# Side-chain variants of a minibinder against a Chloroflexus WXG100 protein

A lone tryptophan on a loop marked one end of the binding site, which otherwise ran along helices rich in alanine and leucine and dotted with charged residues. The site belonged to a WXG100 family type VII secretion target from Chloroflexus, and the binder was a helical miniprotein of 72 residues. All structures and effects on binding described here were computed by a prediction model, and none was measured at the bench.

Target sequence: MSGPHDVYWDWGAANDAIGALRRLAGELDSAANCRARATTELLGSWEGPRQQEWIARYATIQAASIRLRERCLQVANAIAQASDRARAEQDRINRMRAEQERLAQQQH

Starting binder: SEEEAVELGKELYEKYKDDPEIKKAHKAYQFVLKNFPDSPEIKRFAGVTFLYQLGKKPDPKIGQKIFDAFLQ

A model of the two together, with the target as the first chain:
Amino acid sequence: MSGPHDVYWDWGAANDAIGALRRLAGELDSAANCRARATTELLGSWEGPRQQEWIARYATIQAASIRLRERCLQVANAIAQASDRARAEQDRINRMRAEQERLAQQQH
Amino acid sequence: SEEEAVELGKELYEKYKDDPEIKKAHKAYQFVLKNFPDSPEIKRFAGVTFLYQLGKKPDPKIGQKIFDAFLQ
């Protein structure tokens, strides 16, 4: 076997990493939505100087959560793209190997 | 802080490293470290994800604390 040409890629580990990242992204989205609803209800019944401090802190937390979610998805997508490239390269190697075997059989 | 979250993660990992779900999460994290060595951003967010998943094992509130430490 011409084994040194096979692609090394741990498909199980890649899928697990993608799943964990996408799961965290979903949890961040869910938490942000819950936080937004609670904030809307609070602000409907409250006014005062401390309200502005609270709004500013809320906005900071929401922005950071959105950035973290986006970065988790970017990493998951990068792994998925690397997995796609690894699969394509393995397919290319398999086709080459099959053609070499076909040609060798033709010569016998 | 990020440093405090990492230290908590080390303690949690020693407690739960034989748990099948933690072994799976750790393998996925190590896969990212191995295959994206030149991207500090990818490694950082893979680490955050691992620490968050690890922190949910004993108590989801711990996972939330790890997440909050990275927001600051």

Each step made one mutation in the parent sequence, meaning the best design up to that point.

## Step 1: p.Phe36Ser

Binder Phe36, in the loop between helices 2 and 3, rested against target Ile79. Serine was predicted to weaken binding and was not kept. The variant could not be placed on the target with confidence, perhaps because a small polar side chain left this hydrophobic patch uncovered.

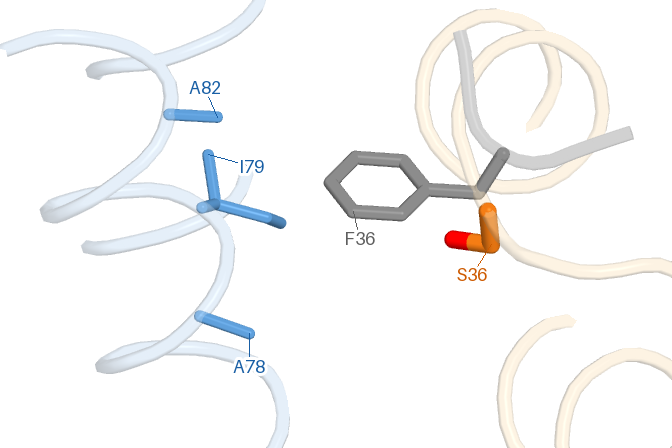
Binder p.Phe36Ser, with the old side chain in gray, the new one in orange, and target Ala78, Ile79 and Ala82 in blue. Dashes in these pictures mark polar contacts in a single prediction; only those that persist from model to model count as bonds in the text.

## Step 2: p.Val32Phe

On binder helix 2, Val32 only grazed target Ala17 and Ile79. The phenylalanine variant scored below the parent sequence and was dropped. No reliable binding geometry emerged, so crowding by the rigid ring remained only a possible explanation.

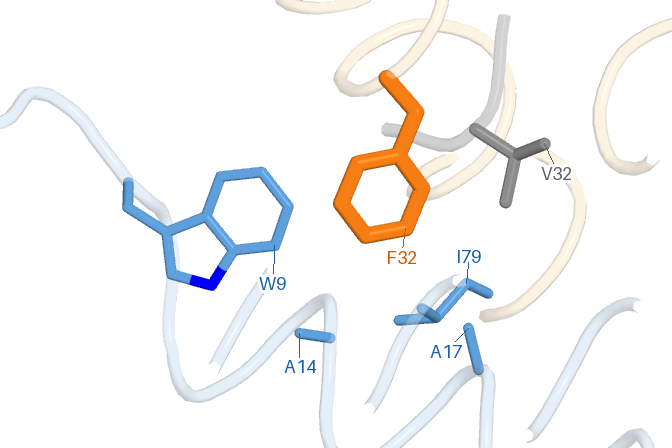
Binder p.Val32Phe with target Trp9, Ala14, Ala17 and Ile79.

## Step 3: p.Val48Ile

Val48, on binder helix 3, had no consistent contact with the target. Isoleucine brought a large predicted gain and entered the parent sequence. The new side chain just reached target Leu24. Its extra carbon may have improved the hydrophobic fit, though so light a contact hardly explained the size of the effect.

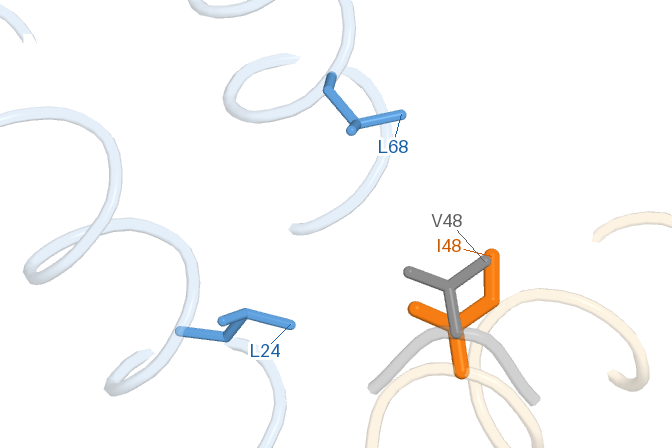
Binder p.Val48Ile with target Leu24 and Leu68.

## Step 4: p.Tyr52Glu

Binder Tyr52, a turn further along helix 3, lay against target Leu24 and hydrogen-bonded to target Glu27. With glutamate, the modelled interaction got much weaker, and tyrosine stayed. The variant had no dependable placement. A negative charge probably repelled target Glu27 while making a poor neighbour for the leucine.

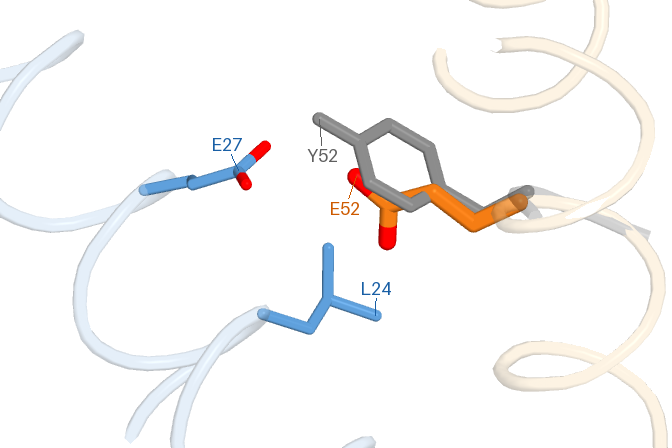
Binder p.Tyr52Glu, laid onto the parent's pose, with target Leu24 and Glu27.

## Step 5: p.Phe45Thr

In the parent sequence, Phe45 on helix 3 contacted target Leu68, Arg71, Cys72 and Val75. The threonine variant was a better predicted binder and was carried forward.

Thr45 kept all those partners except target Leu68, which binder Ile48 now took up. Binder Phe36 gained target Ala78 and left target Trp9, while binder Lys24 and Lys27 lost their respective contacts with target Asp16 and Asp10. The short, branched side chain may have let helix 3 settle differently, bringing Ile48 into the interface.

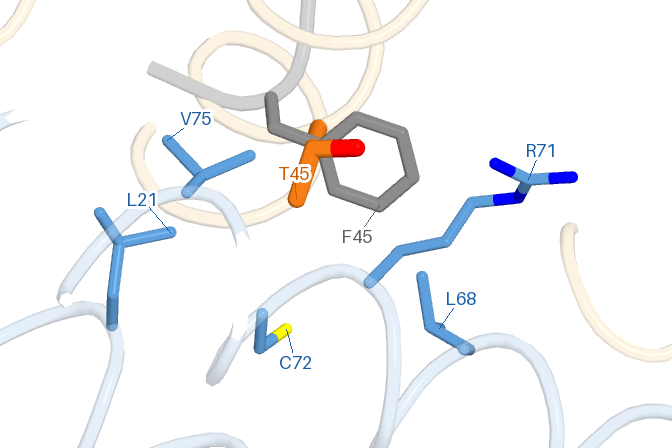
Binder p.Phe45Thr with target Leu21, Leu68, Arg71, Cys72 and Val75.

## Step 6: p.Thr45Leu

Binder Thr45 sat against target Arg71, Cys72 and Val75. Leucine produced a large predicted loss, so threonine remained. Leu45 touched target Leu68 and Arg71, and the salt bridge from binder Lys27 to target Asp10 returned. However, binder Ile48 came off target Leu68, and binder Phe36 off target Ala78. Like phenylalanine, leucine seemed to reach far enough to compete with Ile48.

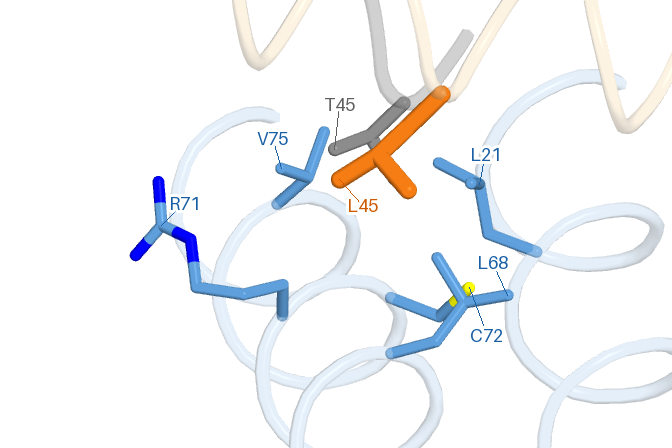
Binder p.Thr45Leu with target Leu21, Leu68, Arg71, Cys72 and Val75.

## Step 7: p.Ala28Arg

Ala28, on binder helix 2, nestled against target Asp16 and Ala17. Arginine was predicted to weaken binding greatly and was discarded.

Arg28 kept those contacts, reached target Ala20 and formed a salt bridge with target Asp16, while binder Lys56 paired with target Glu27. Yet binder Ile48, Thr49 and Tyr52 lost their packing against target Leu68, Ala20 and Glu27, respectively. Accommodating the charged group probably disturbed helix 3 more than the salt bridges could repay.

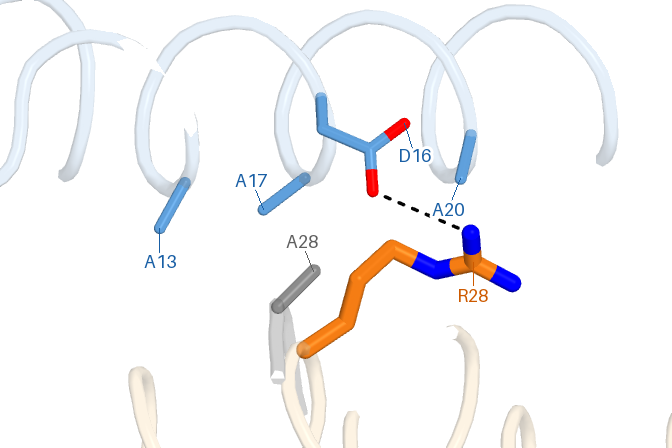
Binder p.Ala28Arg with target Ala13, Asp16, Ala17 and Ala20.

## Step 8: p.Ala28Trp

The same binder alanine, beside target Asp16 and Ala17, was next replaced by tryptophan. This variant scored about level with the parent sequence and was not adopted. The ring spread over target Ala13, Asp16, Ala17 and Ala20. Binder Lys24 and Lys27 regained their aspartate partners, binder Phe36 lost target Ala78, and helix 3 held its contacts. Bulk alone was therefore unlikely to explain the arginine result.

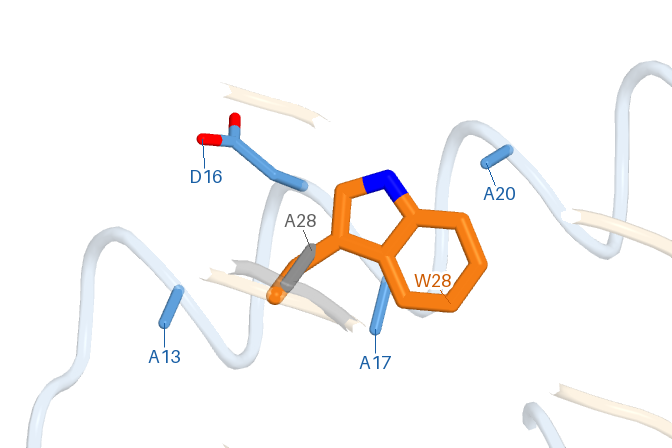
Binder p.Ala28Trp with target Ala13, Asp16, Ala17 and Ala20.

## Step 9: p.Glu41Arg

Glu41, early in binder helix 3, leaned on target Arg71. Reversing its charge left predicted binding about the same, and glutamate stayed. Arg41 still packed against target Arg71 despite the like charges, and binder Lys27 bridged to target Asp10. Flexible side chains and surrounding water may have softened the repulsion.

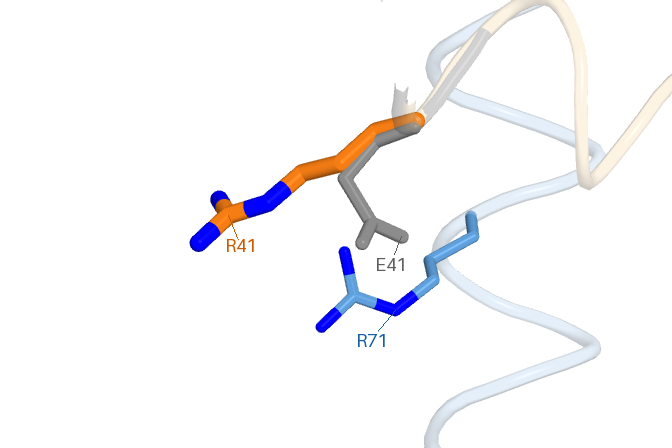
Binder p.Glu41Arg with target Arg71.

## Step 10: p.Tyr52Arg

Binder Tyr52 covered target Leu24 and Glu27. Arginine gave neither a predicted gain nor a loss, so the parent sequence stood. Arg52 stayed on target Leu24 and formed a salt bridge with target Glu27, as did binder Lys56. Binder Lys24 and Lys27 also recovered their aspartate contacts. The charge pairs apparently did no more than make up for the ring.

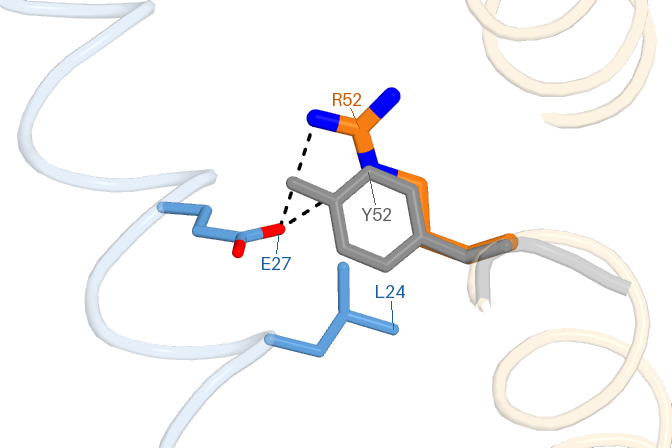
Binder p.Tyr52Arg with target Leu24 and Glu27.

## Step 11: p.Tyr52Val

Valine then replaced the binder tyrosine that lay over target Leu24 and Glu27. The modelled interaction was essentially unchanged, and the mutation was set aside. Val52 touched only target Leu24, while binder Lys24, Lys27 and Lys56 gained the same contacts as in step 10. Direct contact between this position and target Glu27 appeared dispensable.

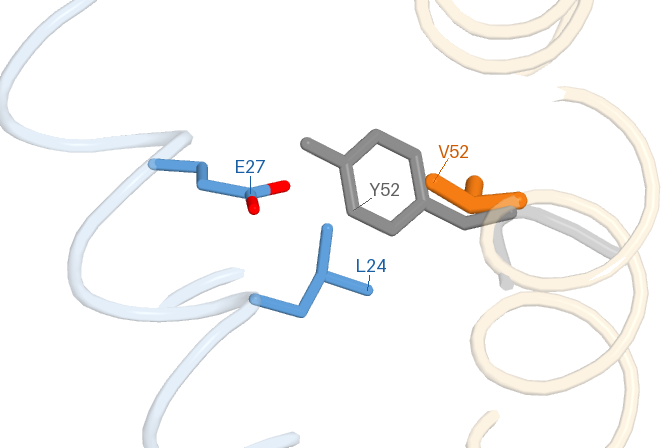
Binder p.Tyr52Val with target Leu24 and Glu27.

## Step 12: p.Thr49Tyr

Thr49, on binder helix 3, fitted against target Ala20, Leu21 and Leu24. The tyrosine variant was a far poorer predicted binder and was dropped. Tyr49 touched the same residues, but binder Ala28 lost target Asp16 and binder Tyr52 lost target Glu27. Binder Lys24 and Lys56 picked up those partners. The large ring may have wedged the surfaces apart.

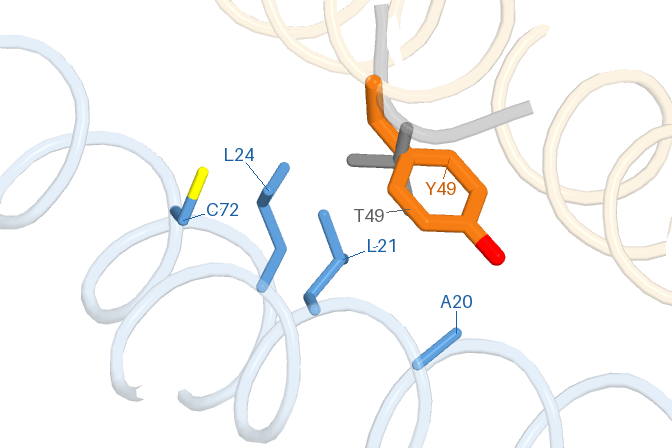
Binder p.Thr49Tyr with target Ala20, Leu21, Leu24 and Cys72.

## Step 13: p.Phe67Val

On binder helix 4, Phe67 pressed against target Leu24 and Leu28. Valine was predicted to strengthen binding and joined the parent sequence. Val67 merely brushed target Leu24, Leu28 and Leu68, so the contacts did not explain the gain. Relief of crowding was one possibility.

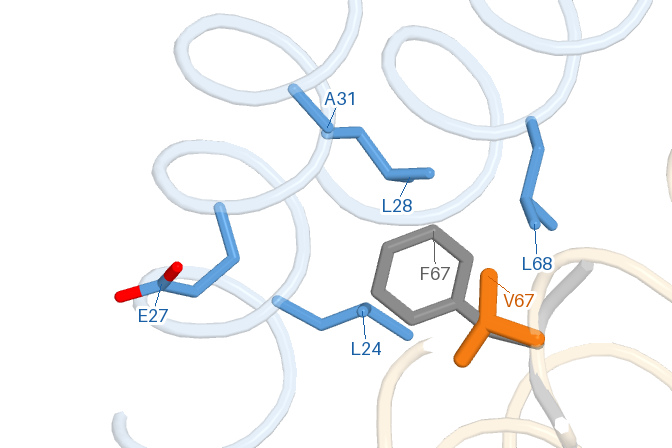
Binder p.Phe67Val with target Leu24, Glu27, Leu28, Ala31 and Leu68.

## Step 14: p.Phe31Trp

Phe31, on binder helix 2, lay among target Trp9, Asp10, Ala13 and Ala14. Tryptophan made no clear difference to predicted binding and was not kept. The larger ring added target Ile79 to those contacts, but binder Asn35 lost target Trp9 and binder Phe36 lost target Ala78. These changes plausibly cancelled out.

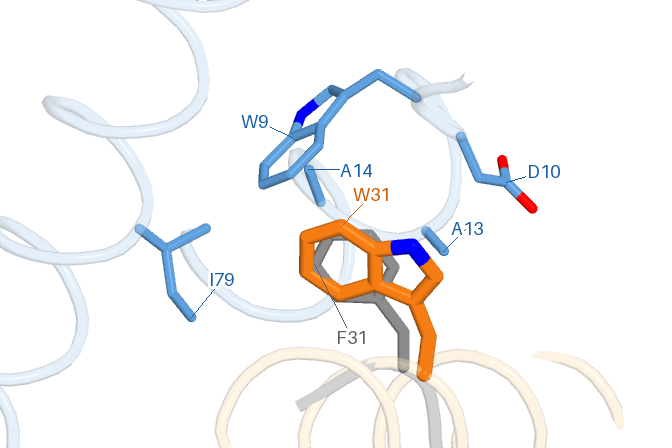
Binder p.Phe31Trp with target Trp9, Asp10, Ala13, Ala14 and Ile79.

## Step 15: p.Leu71Ile

Leu71, near the end of binder helix 4, contacted target Ile61, Ala64, Ser65 and Leu68. Isoleucine scored on a par with the parent sequence, which was retained. Ile71 gave up only target Ile61, and binder Gln72 took over that contact, perhaps compensating.

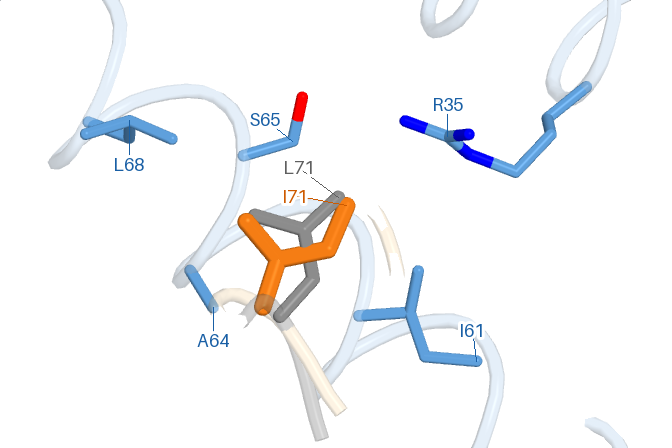
Binder p.Leu71Ile with target Arg35, Ile61, Ala64, Ser65 and Leu68.

## Step 16: p.Leu71Met

Methionine next replaced binder Leu71 on the patch formed by target Ile61, Ala64, Ser65 and Leu68. Predicted binding held steady, and leucine stayed. Met71 touched only target Ala64 and Ser65, suggesting that the exact shape of this hydrophobic side chain mattered little.

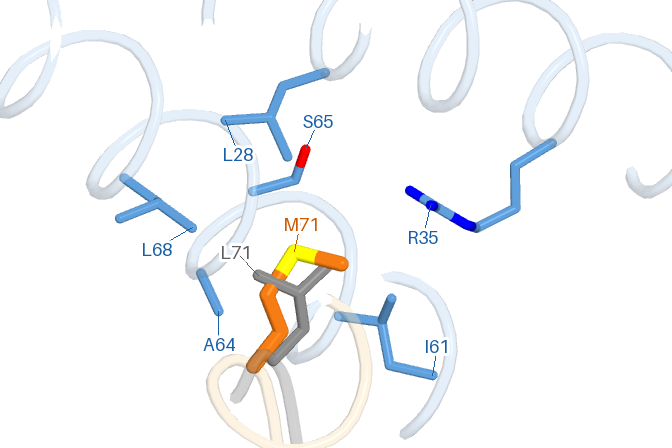
Binder p.Leu71Met with target Ile61, Ala64, Ser65 and Leu68.

## Step 17: p.Lys24Leu

Lys24, on binder helix 2, made only glancing contact with target Asp16. The leucine variant was a comparable predicted binder and was not carried forward. Its contact with that aspartate was equally faint, so the position probably contributed little.

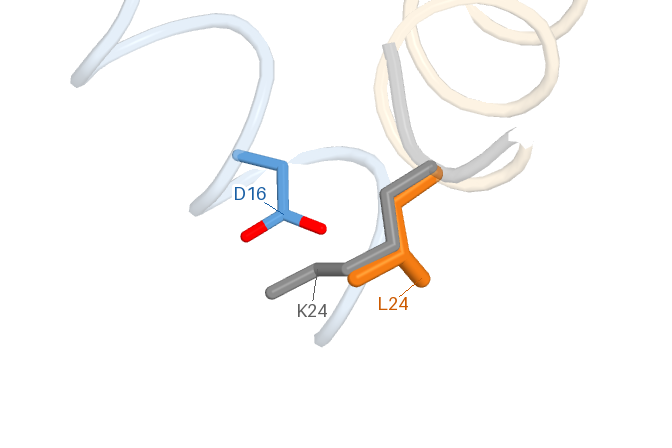
Binder p.Lys24Leu with target Asp16.

## Step 18: p.Glu41Asp

In the current parent sequence, Glu41 formed a salt bridge with target Arg71. Shortening it to aspartate left the modelled interaction about as strong, and glutamate remained. Asp41 made the same bridge, presumably because the long arginine could adjust to either acid.

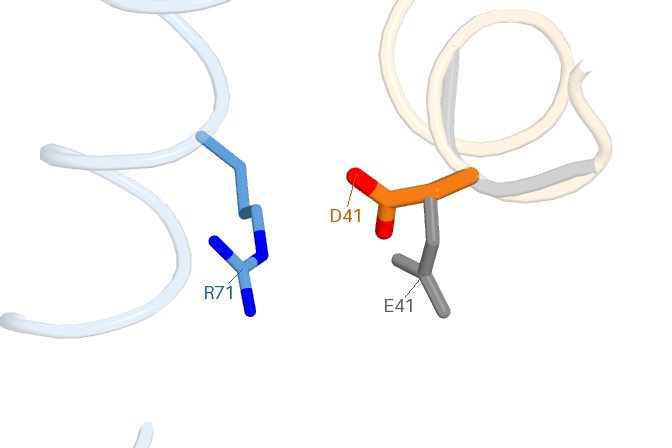
Binder p.Glu41Asp with target Arg71.

## Step 19: p.Tyr52Phe

Binder Tyr52 still rested on target Leu24 and Glu27. Phenylalanine scored much like the parent sequence and was not adopted. The ring kept both contacts, implying that the tyrosine hydroxyl added little.

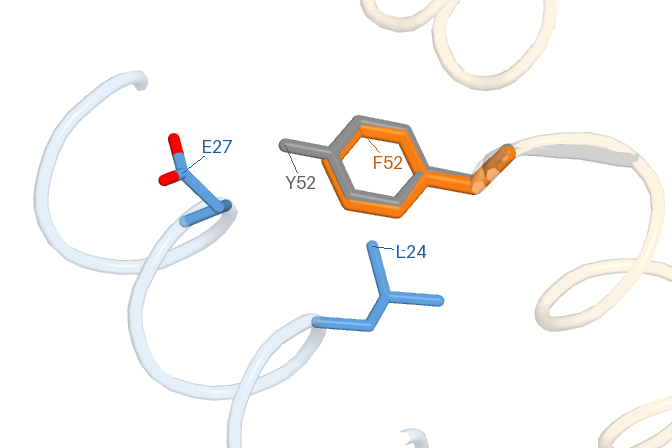
Binder p.Tyr52Phe with target Leu24 and Glu27.

## The design with p.Val48Ile + p.Phe45Thr + p.Phe67Val

Best sequence overall: SEEEAVELGKELYEKYKDDPEIKKAHKAYQFVLKNFPDSPEIKRTAGITFLYQLGKKPDPKIGQKIVDAFLQ

This design scored far above the starting binder, and its interface was predicted with confidence. Its salt bridges joined binder Lys27, Glu41 and Asp68 to target Asp10, Arg71 and Arg35, respectively.

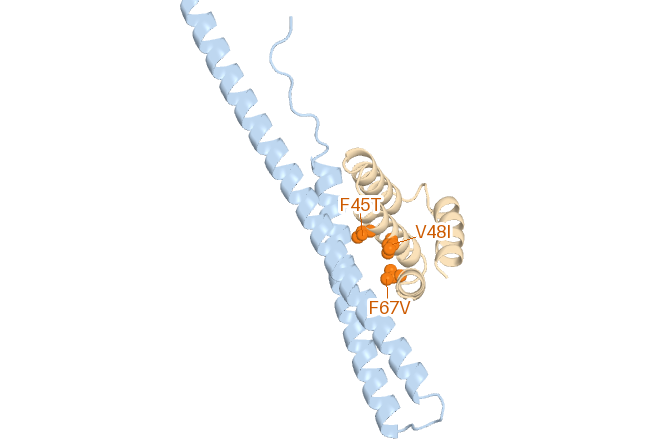
The whole final complex, with the target in pale blue, the binder in pale orange and side chains that differ from the start as orange spheres.

## What the predictions favored

On binder helix 3, the predictions favored compact, branched side chains: Thr45 against target Arg71, Cys72 and Val75, Ile48 against target Leu68, and Thr49 against target Ala20 and Leu21. On binder helix 4, valine was preferred to phenylalanine at position 67, while leucine, isoleucine or methionine served at 71.

Toward the target's tryptophan loop, either phenylalanine or tryptophan suited binder position 31, and binder Phe36 covered target Ala78 and Ile79. Binder position 52 accepted aromatic, aliphatic or positive side chains that reached target Leu24. Binder positions 24 and 41 tolerated the changes tried, and extra salt bridges were no guide to a predicted gain.

The binder substitutions to avoid were arginine at 28, phenylalanine at 32, serine at 36, leucine or phenylalanine at 45, tyrosine at 49, and glutamate at 52 beside target Glu27. Overall, the predictions favored modest side chains at the centre of the interface, with larger hydrophobic groups toward its ends.